The target is 2-oxo-4-hydroxy-4-carboxy-5-ureidoimidazoline decarboxylase.

Target sequence: MSSIQRLNAIPPEQVEAELLTCCGSRKWARQVAAQRPFAGTAELLDAADAVWWSLDRKDWLEAFRSHPRIGERTAEAGQTAREKQWSVREQAGLGTSSDATRRALAEGNHAYEARFGHIYLVCAAGKSGEELLAILSQRLANDPETEMRVAAEEQRKITHLRLEKLLSS

Starting minibinder sequence: QNERDEREERFLRRLAERFREVQKKYREEEREDRRTGKHDEDSERRRANLLFILRFLAKVIRIIMEDLLEEARQ

Predicted complex (target, then binder):
């Protein structure tokens, strides 16, 4: 049985829980699950995007709260063991950054949250701490509506990476 | 060591360039406000945001600069 066939066959509560590890919006998880059966990975990813862009601000913010801040291990909202492991791996590029760069990122998280009211959400895979801070410094200049959409696109990218991990397990 | 120091130096230069960019935008907003005589809430908010970003960048620049100076003394 393929991983997509398994997702199509498991009970609704179980598939919702698995989808929540990929994107922390309950509305997103329910609506994606409701589109079963999926013919393949491409159809799942298309549904993930379509549902994501149909959501409103409160649903996006719910998803953002499920992530730790860059440089931290613990999210404000609770995480499963799988989510914690994925978050650690996604931030692997921070391992080469100096303590000064890590402190600067902590300052960046505070500044970003003070300006926008939610955590700095960024797809960290393949990026150094210096790159993540440089991106933050550019995004601080965005107007709040623009920044909300940029953060939502970063969540969409994270969701794709995690759905692919989910289907490979 | 030299590779870490070189990366931090490049990073510091990038932050300084960003600081100058934001500072230039702040001065442009100031000149435009004087030219038009307008002091509305949107204009004040934009300038306040630019000042907020400058204060953040100054803080981060100091963190990185102090680290580089500490390493140079050793």
């Amino acid at each position: 049985m393929s991983s997509i066939q398994r997702l199509n066959a498991i009970p609704p509560e179980q598939v919702e829980a698995e989808l929540l590890t990929c994107c922390g919006s309950r509305k997103w998880a329910r609506q994606v699950a409701a589109q079963r059966p999926f013919a393949g990975t491409a159809e799942l990813l298309d549904a993930a995007d379509a549902v994501w862009w149909s959501l409103d601000r409160k649903d996006w913010l719910e998803a953002f709260r499920s992530h730790p801040r860059i440089g931290e291990r613990t999210a404000e909202a609770g995480q499963t063991a799988r989510e914690k492991q994925w978050s650690v791996r996604e931030q692997a590029g921070l391992g080469t950054s100096s303590d000064a760069t890590r402190r600067a990122l902590a300052e960046g998280n505070h500044a970003y949250e003070a300006r926008f009211g939610h955590i700095y959400l960024v797809c960290a895979a393949g990026k150094s701490g210096e790159e993540l801070l440089a991106i933050l410094s550019q995004r601080l200049a965005n107007d709040p509506e623009t920044e909300m959409r940029v953060a939502a696109e970063e969540q969409r990218k994270i969701t794709h990476l995690r759905l692919e991990k989910l289907l490979s397990s | 060591q030299n590779e870490r120091d070189e990366r931090e130096e490049r990073f510091l230069r990038r932050l300084a360039e960003r600081f100058r960019e934001v500072q230039k935008k702040y001065r442009e907003e100031e000149r435009e406000d004087r030219r038009t005589g307008k002091h509305d809430e949107d204009s004040e908010r934009r300038r306040a945001n630019l000042l907020f970003i400058l204060r953040f960048l100054a803080k981060v620049i100091r963190i990185i600069m102090e680290d580089l100076l500490e390493e140079a003394r050793q």

Every structure and binding outcome here is a computed prediction, not a laboratory measurement.

## Mutant 1

Problem: Is the binder worse after p.Phe56Ala/p.Lys59Leu than the starting design, our reference?

Solution: Yes, it is predicted to bind far worse. In the reference, Phe56 on binder helix 2 rests against target Glu107, Gly108, Ala111, Leu136 and Leu140, while binder Lys59 forms a salt bridge with Glu107. The mutant cannot be placed reliably on the target. Losing the broad aromatic contact, the charge pair or both may be responsible.

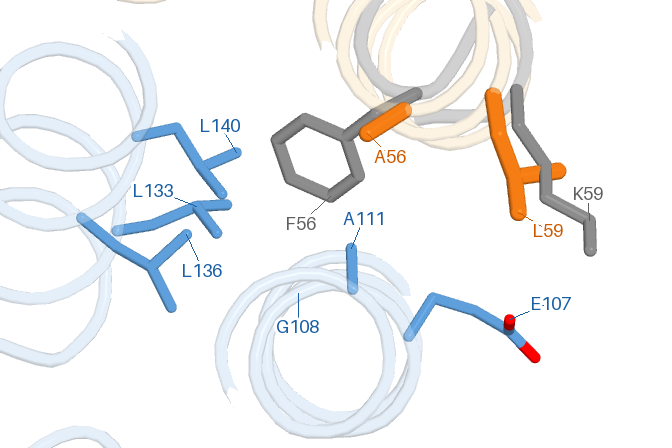
The p.Phe56Ala/p.Lys59Leu sites, with old side chains gray, new ones orange, and target residues including Glu107, Leu136 and Leu140 blue. The close-ups each come from a single predicted structure, whose polar contacts are dashed; some don't hold up in repeat predictions, and the text doesn't count them.

## Mutant 2

Problem: Would p.Arg18Met/p.Glu28Arg/p.Phe52Tyr/p.Lys59Arg hurt how the binder sticks to the target?

Solution: Yes, it is predicted to hurt. On binder helix 1, Met18 gives up arginine's hydrogen bond to the target's Ser137 backbone and lies against Ala134 and Gln138. Binder Tyr52 keeps target Ala111 but loses Arg115. Binder Arg59 preserves the salt bridge, and position 28 makes no lasting contact either way. No single mutation can be blamed.

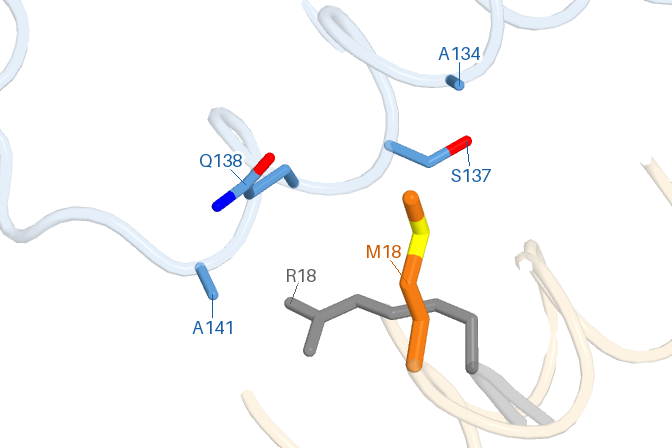
The p.Arg18Met site beside target Ala134, Ser137 and Gln138.

## Mutant 3

Problem: Is binding enhanced by p.Phe52Tyr/p.Lys59Arg alone?

Solution: No, predicted binding is greatly diminished. Binder Tyr52 retains phenylalanine's contacts with target Ala111 and Arg115 and adds a hydrogen bond to the Ala111 backbone, while binder Arg59 still pairs with target Glu107. These contacts do not explain the drop. Losses on helix 1 may contribute: binder Arg7 drops one hydrogen bond to target Thr96, and binder Arg18 no longer packs against target Ser137.

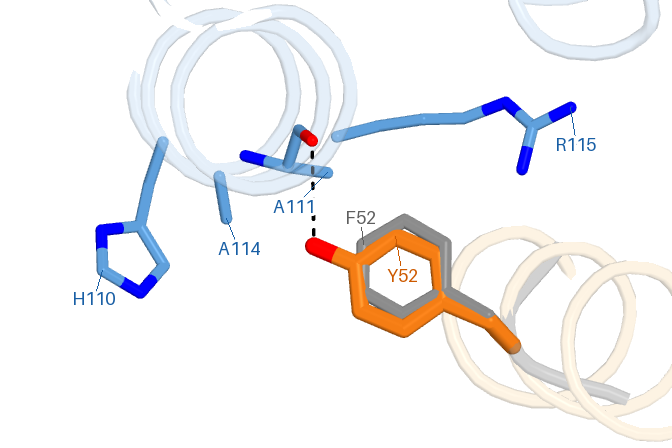
The p.Phe52Tyr site beside target Ala111 and Arg115.

## Mutant 4

Problem: Up, down or flat: how does p.Arg7Lys/p.Leu57Gln/p.Val60Trp/p.Ile63Trp affect binding?

Solution: Sharply down in the prediction, with no dependable bound arrangement. In the reference, binder Val60 and Ile63 meet target Ala104 and Ala100, respectively. Alanines let helices approach closely, so two tryptophans may not fit. Lysine may also fail to reproduce binder Arg7's bonds to target Thr96 and Glu130. Binder Leu57 only grazes target Ser137 to begin with.

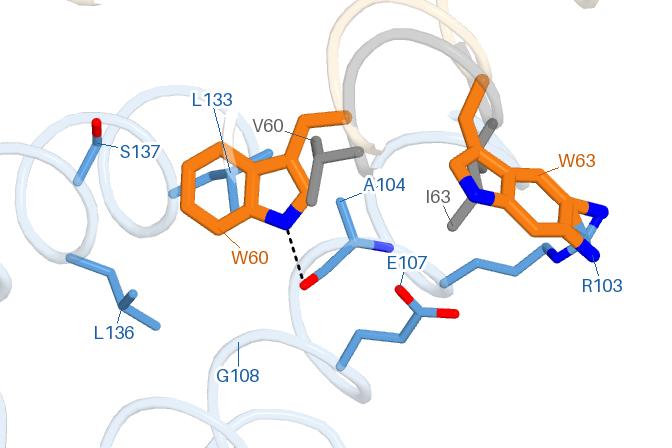
The p.Val60Trp/p.Ile63Trp sites with target Arg103, Ala104, Glu107 and Leu133.

## Mutant 5

Problem: Which better describes p.Arg4Ile/p.Phe11Met: a stronger binder than the reference, or a weaker one?

Solution: Neither; it is predicted to bind about equally, so the reference stays. Binder Met11 covers target Glu130 and Leu133 as phenylalanine does, suggesting that a flexible hydrophobic chain can replace this ring. Binder position 4 loses a faint contact with target Ser98, and binder Phe52 leaves target Arg115, at little apparent cost.

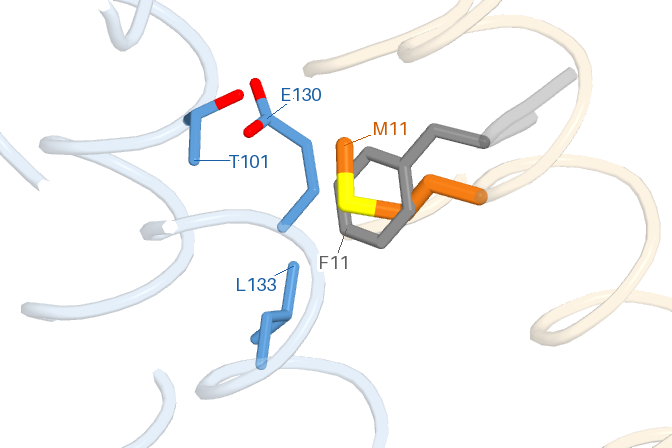
The p.Phe11Met site with target Thr101, Glu130 and Leu133.

## Mutant 6

Problem: Would p.Glu8Phe/p.Phe11Gln/p.Phe52Gln/p.Ile64Gly be a stronger or a weaker candidate?

Solution: Much weaker, the prediction suggests, and the binder sits differently. Binder positions 8 and 64 lose their respective contacts with target Ser98 and Ala100. Binder Gln52 now meets target Glu130 and Leu133, the patch formerly under Phe11, while binder Gln11 merely brushes target His110 and Ala111. Removing three hydrophobic side chains plausibly unsettles the original orientation.

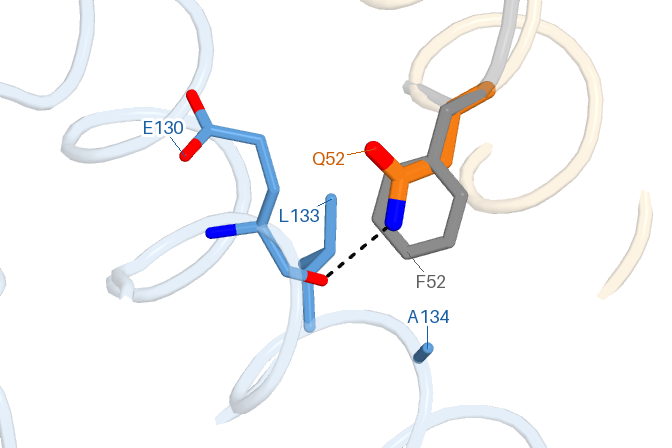
The p.Phe52Gln site near target Glu130 and Leu133, with the old binder laid onto the new pose.

## Mutant 7

Problem: Is the binder worse than the reference after p.Ile53Arg/p.Asp67Ile?

Solution: Yes, predicted binding is far worse, and no convincing complex forms. In the reference, binder Ile53 sits against target Leu140 and Ala141, and binder Asp67 against target Ala100. A long, positive arginine may suit the first patch poorly, although its effect cannot be separated from the loss of aspartate farther along helix 2.

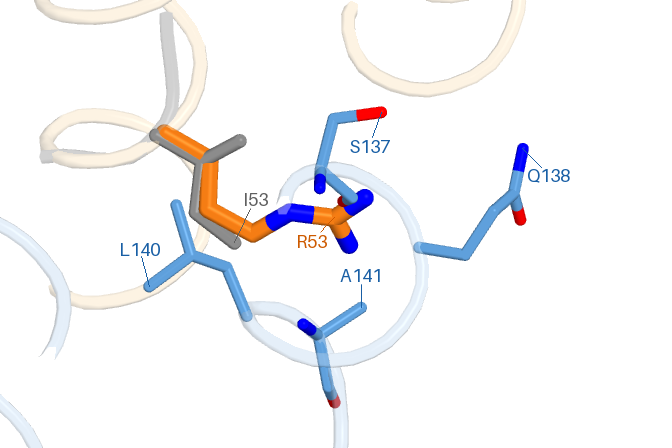
The p.Ile53Arg site near target Leu140 and Ala141, with the mutant laid onto the earlier design's pose.

## Mutant 8

Problem: Would p.Arg18Met/p.Ile64Tyr hurt how the binder sticks?

Solution: No, it is predicted to help, and this mutant becomes the reference. Binder Tyr64 keeps isoleucine's contact with target Ala100 and also reaches Thr101, adding packing and a hydrogen bond. Binder Met18 stays against target Ser137 and Gln138 without arginine's hydrogen bond. Elsewhere, binder Arg4 and Arg7 gain contacts with target Ser97 and Ser128, respectively, while binder Glu8 comes near the similarly charged target Glu130. Tyrosine's reach and hydroxyl offer a plausible explanation, but neither mutation is tested alone.

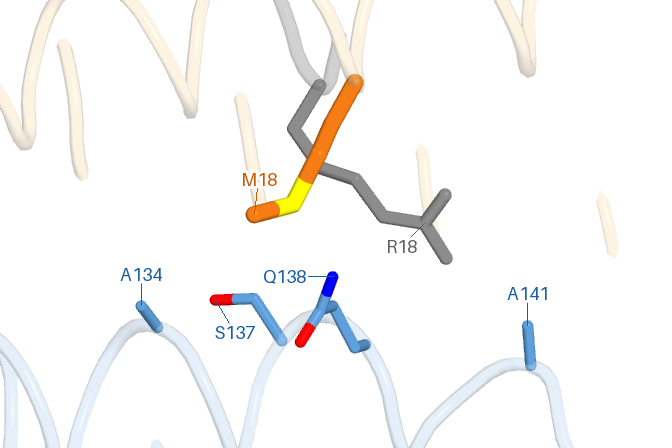
The p.Arg18Met site with target Ser137, Gln138 and Ala141.

## Mutant 9

Problem: Is binding enhanced by p.Arg7Asn/p.Phe11Leu/p.Phe52Val/p.Ile63Tyr?

Solution: No, computed binding is greatly diminished. The binder's short, neutral Asn7 loses arginine's hydrogen bonds to target Thr96 and salt bridge to Glu130. Binder Val52 no longer reaches target Ala111 or Arg115, binder Leu11 loses target Leu133, and binder Tyr63 keeps only Arg103 and Ala104 of its target partners. Contact thins along both helices, which probably explains the decline.

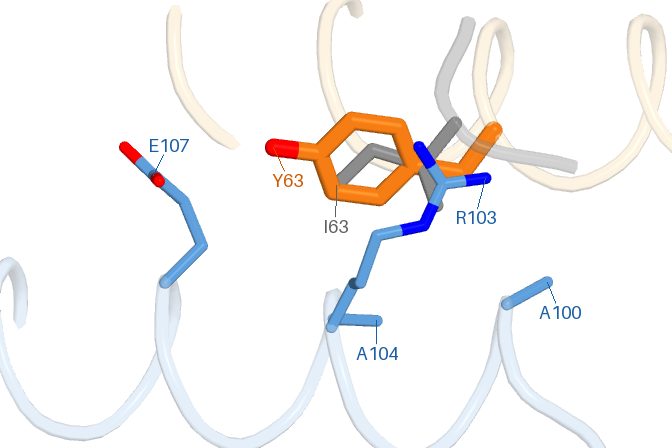
The p.Ile63Tyr site with target Ala100, Arg103, Ala104 and Glu107.

## Mutant 10

Problem: Up, down or flat: how does p.Glu8Asp/p.Phe52Tyr/p.Ile53Glu/p.Glu71Arg affect binding?

Solution: Up, by prediction, and all four mutations enter the reference. Binder Glu53 trades isoleucine's contact with target Leu140 for packing and a hydrogen bond at Ser137, keeping Ala141. Binder Tyr52 shifts from target Ala111 to Leu140, keeping Arg115. Nearby, binder Arg45 gains a salt bridge, and binder Asn49 a hydrogen bond, to target Asp143.

Binder Asp8 still bonds to target Ser98 and remains near Glu130, while binder position 71 stays out of steady contact. The added polar bonds may drive the gain, though credit belongs to the set.

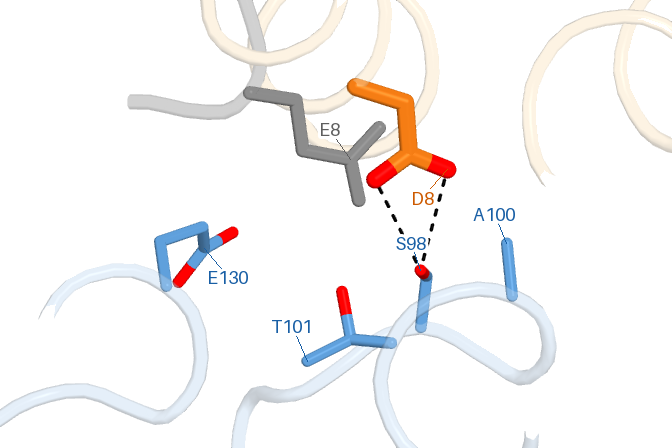
The p.Glu8Asp site beside target Ser98 and Glu130.

## Mutant 11

Problem: Which better describes p.Asp33Leu/p.Arg47Ile: stronger than the reference, or weaker?

Solution: Neither; modelled binding is about the same, and the mutations are not kept. Neither binder position touches the target consistently before or after, which probably explains the tolerance. Elsewhere, binder Asn49 gains a hydrogen bond to the target's Ala141 backbone, and binder Tyr52 loses target Leu140.

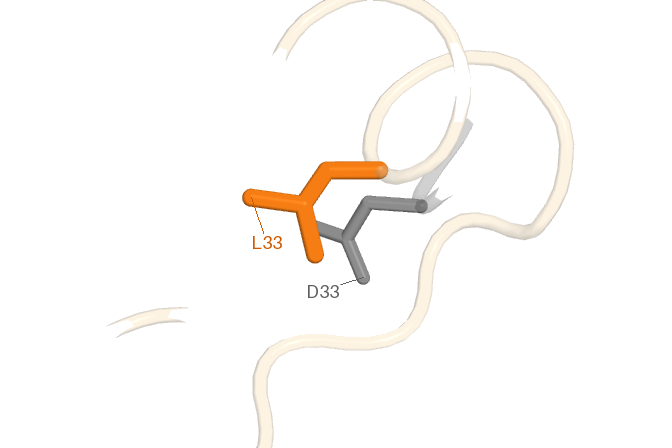
The p.Asp33Leu site, with no target residue close enough to draw.

## Mutant 12

Problem: Would p.Asp8Asn/p.Tyr52Asp/p.Glu53Asn/p.Tyr64Gln be a stronger or a weaker candidate?

Solution: Far weaker, it seems from the prediction, which finds no reliable placement. The binder loses two rings, Tyr52 against target Arg115 and Leu140, and Tyr64 against target Ala100 and Thr101. Smaller polar groups probably cannot cover those surfaces. The asparagines may also disturb the hydrogen bonds to target Ser98 and Ser137.

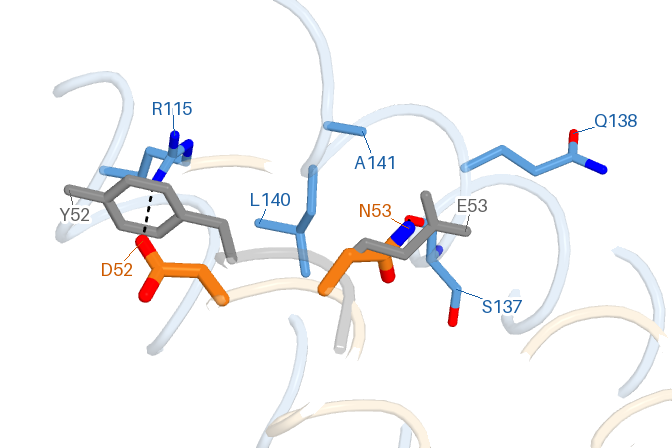
The p.Tyr52Asp/p.Glu53Asn sites with target Arg115, Ser137 and Leu140.

## Mutant 13

Problem: Is the binder worse than the reference after p.Lys38Arg/p.Val60Ile?

Solution: No, it is expected to bind about the same, and the reference stands. Binder Ile60 meets target Ala104 just as valine does, so one extra carbon appears to fit. Binder Tyr64 gains target Leu133, while binder Ile63 loses target Ala104. Position 38, in the binder's loop, has no lasting target partner with either side chain.

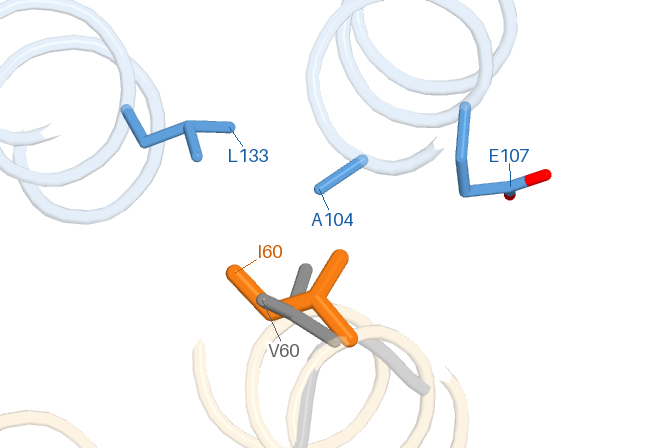
The p.Val60Ile site with target Ala104, Glu107 and Leu133.

## Mutant 14

Problem: Would p.Leu50Ile/p.Lys59Arg hurt how the binder sticks?

Solution: No, no real effect is predicted, so the reference is unchanged. Binder position 50 only skims target Ala141 either way. Binder Arg59 preserves lysine's packing and salt bridge with target Glu107, which binder Ile63 now also touches. Tyr52 and Arg59 occur together here without the penalty seen in mutant 3, suggesting that their effect depends on the surrounding sequence.

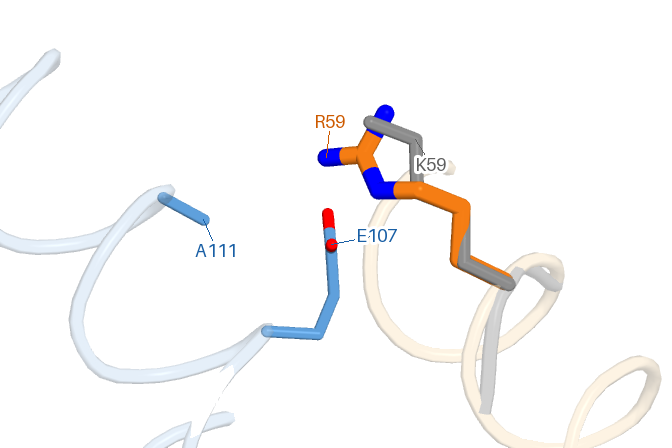
The p.Lys59Arg site beside target Glu107 and Ala111.

## Mutant 15

Problem: Is binding enhanced by p.Arg7Gln/p.Phe11Trp/p.Leu50Ala/p.Glu53Asp?

Solution: No, predicted binding falls steeply, leaving no trustworthy complex to inspect. Neutral glutamine cannot replace binder Arg7's salt bridge with target Glu130. Binder Trp11 may crowd target Glu130 and Leu133, and binder Asp53 may be too short to bond with target Ser137. Binder Leu50 has little contact to lose. The individual effects remain unresolved.

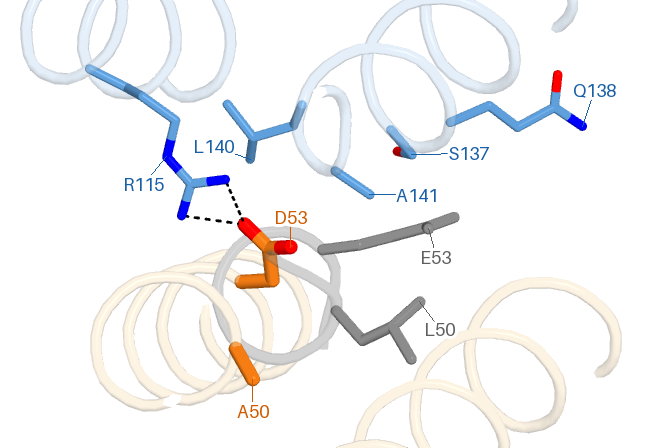
The p.Leu50Ala/p.Glu53Asp sites with target Ser137, Leu140 and Ala141.

## Mutant 16

Problem: Up, down or flat: how does p.Arg4Glu/p.Leu50Ile/p.Asp67Ser/p.Leu69Ala affect binding?

Solution: Roughly flat in the prediction, so none is carried forward. Binder position 4 exchanges a hydrogen bond to the target's Thr96 backbone for packing against Ser98. Binder Ser67 keeps target Ala100 but loses aspartate's salt bridge with Arg103. Binder Ile50 and Ala69 make no steady contact. The two lost bonds, both at the edge of the interface, appear dispensable.

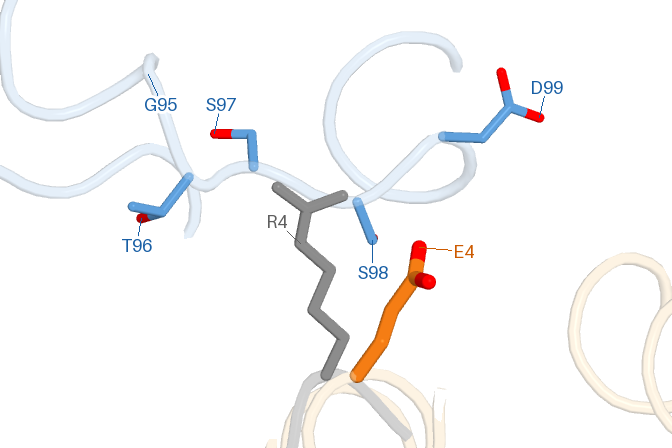
The p.Arg4Glu site beside target Thr96, Ser97 and Ser98.

## What the target wants

The best design is mutant 10, predicted to bind far better than the start, with a confidently modelled interface. It carries p.Glu8Asp/p.Arg18Met/p.Phe52Tyr/p.Ile53Glu/p.Ile64Tyr/p.Glu71Arg.

Final sequence: QNERDERDERFLRRLAEMFREVQKKYREEEREDRRTGKHDEDSERRRANLLYELRFLAKVIRIYMEDLLERARQ

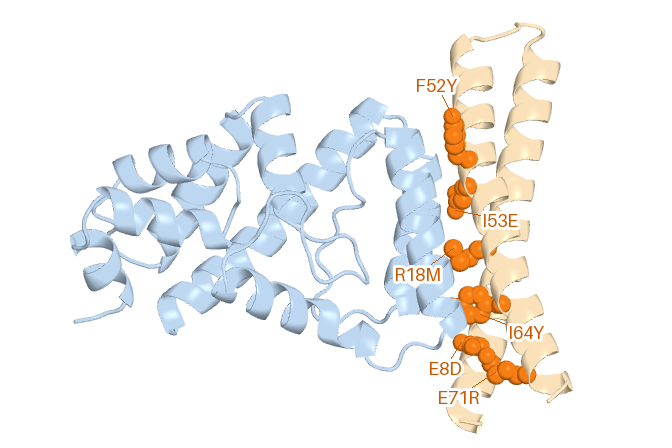
The whole final complex, with the target pale blue, the binder pale orange and side chains that differ from the start as orange spheres.

Because the mutations come in groups, preferences at single positions are inferences. On binder helix 2, the predictions favor three aromatic residues: Phe56 against target Gly108, Leu136 and Leu140, Tyr52 against target Arg115 and Leu140, and Tyr64 against target Ala100 and Thr101. Between them, modest aliphatic side chains at binder positions 60 and 63 suit the target's alanines. The favored polar partners are binder Glu53 for target Ser137, binder Arg45 and Asn49 for target Asp143, and a positive residue at binder position 59 for target Glu107.

On binder helix 1, the predictions favor Arg7 for target Thr96 and Glu130, a hydrogen bond from position 8 to target Ser98, and phenylalanine or methionine at 11 over target Leu133. Binder Met18 finishes against target Ala134.

They disfavor combinations that strip the helix 2 rings, replace Arg7, put arginine at 53, or place bulky aromatics at 60 and 63. The mutations tried at binder positions 4, 33, 38, 47 and 69 appear to matter little.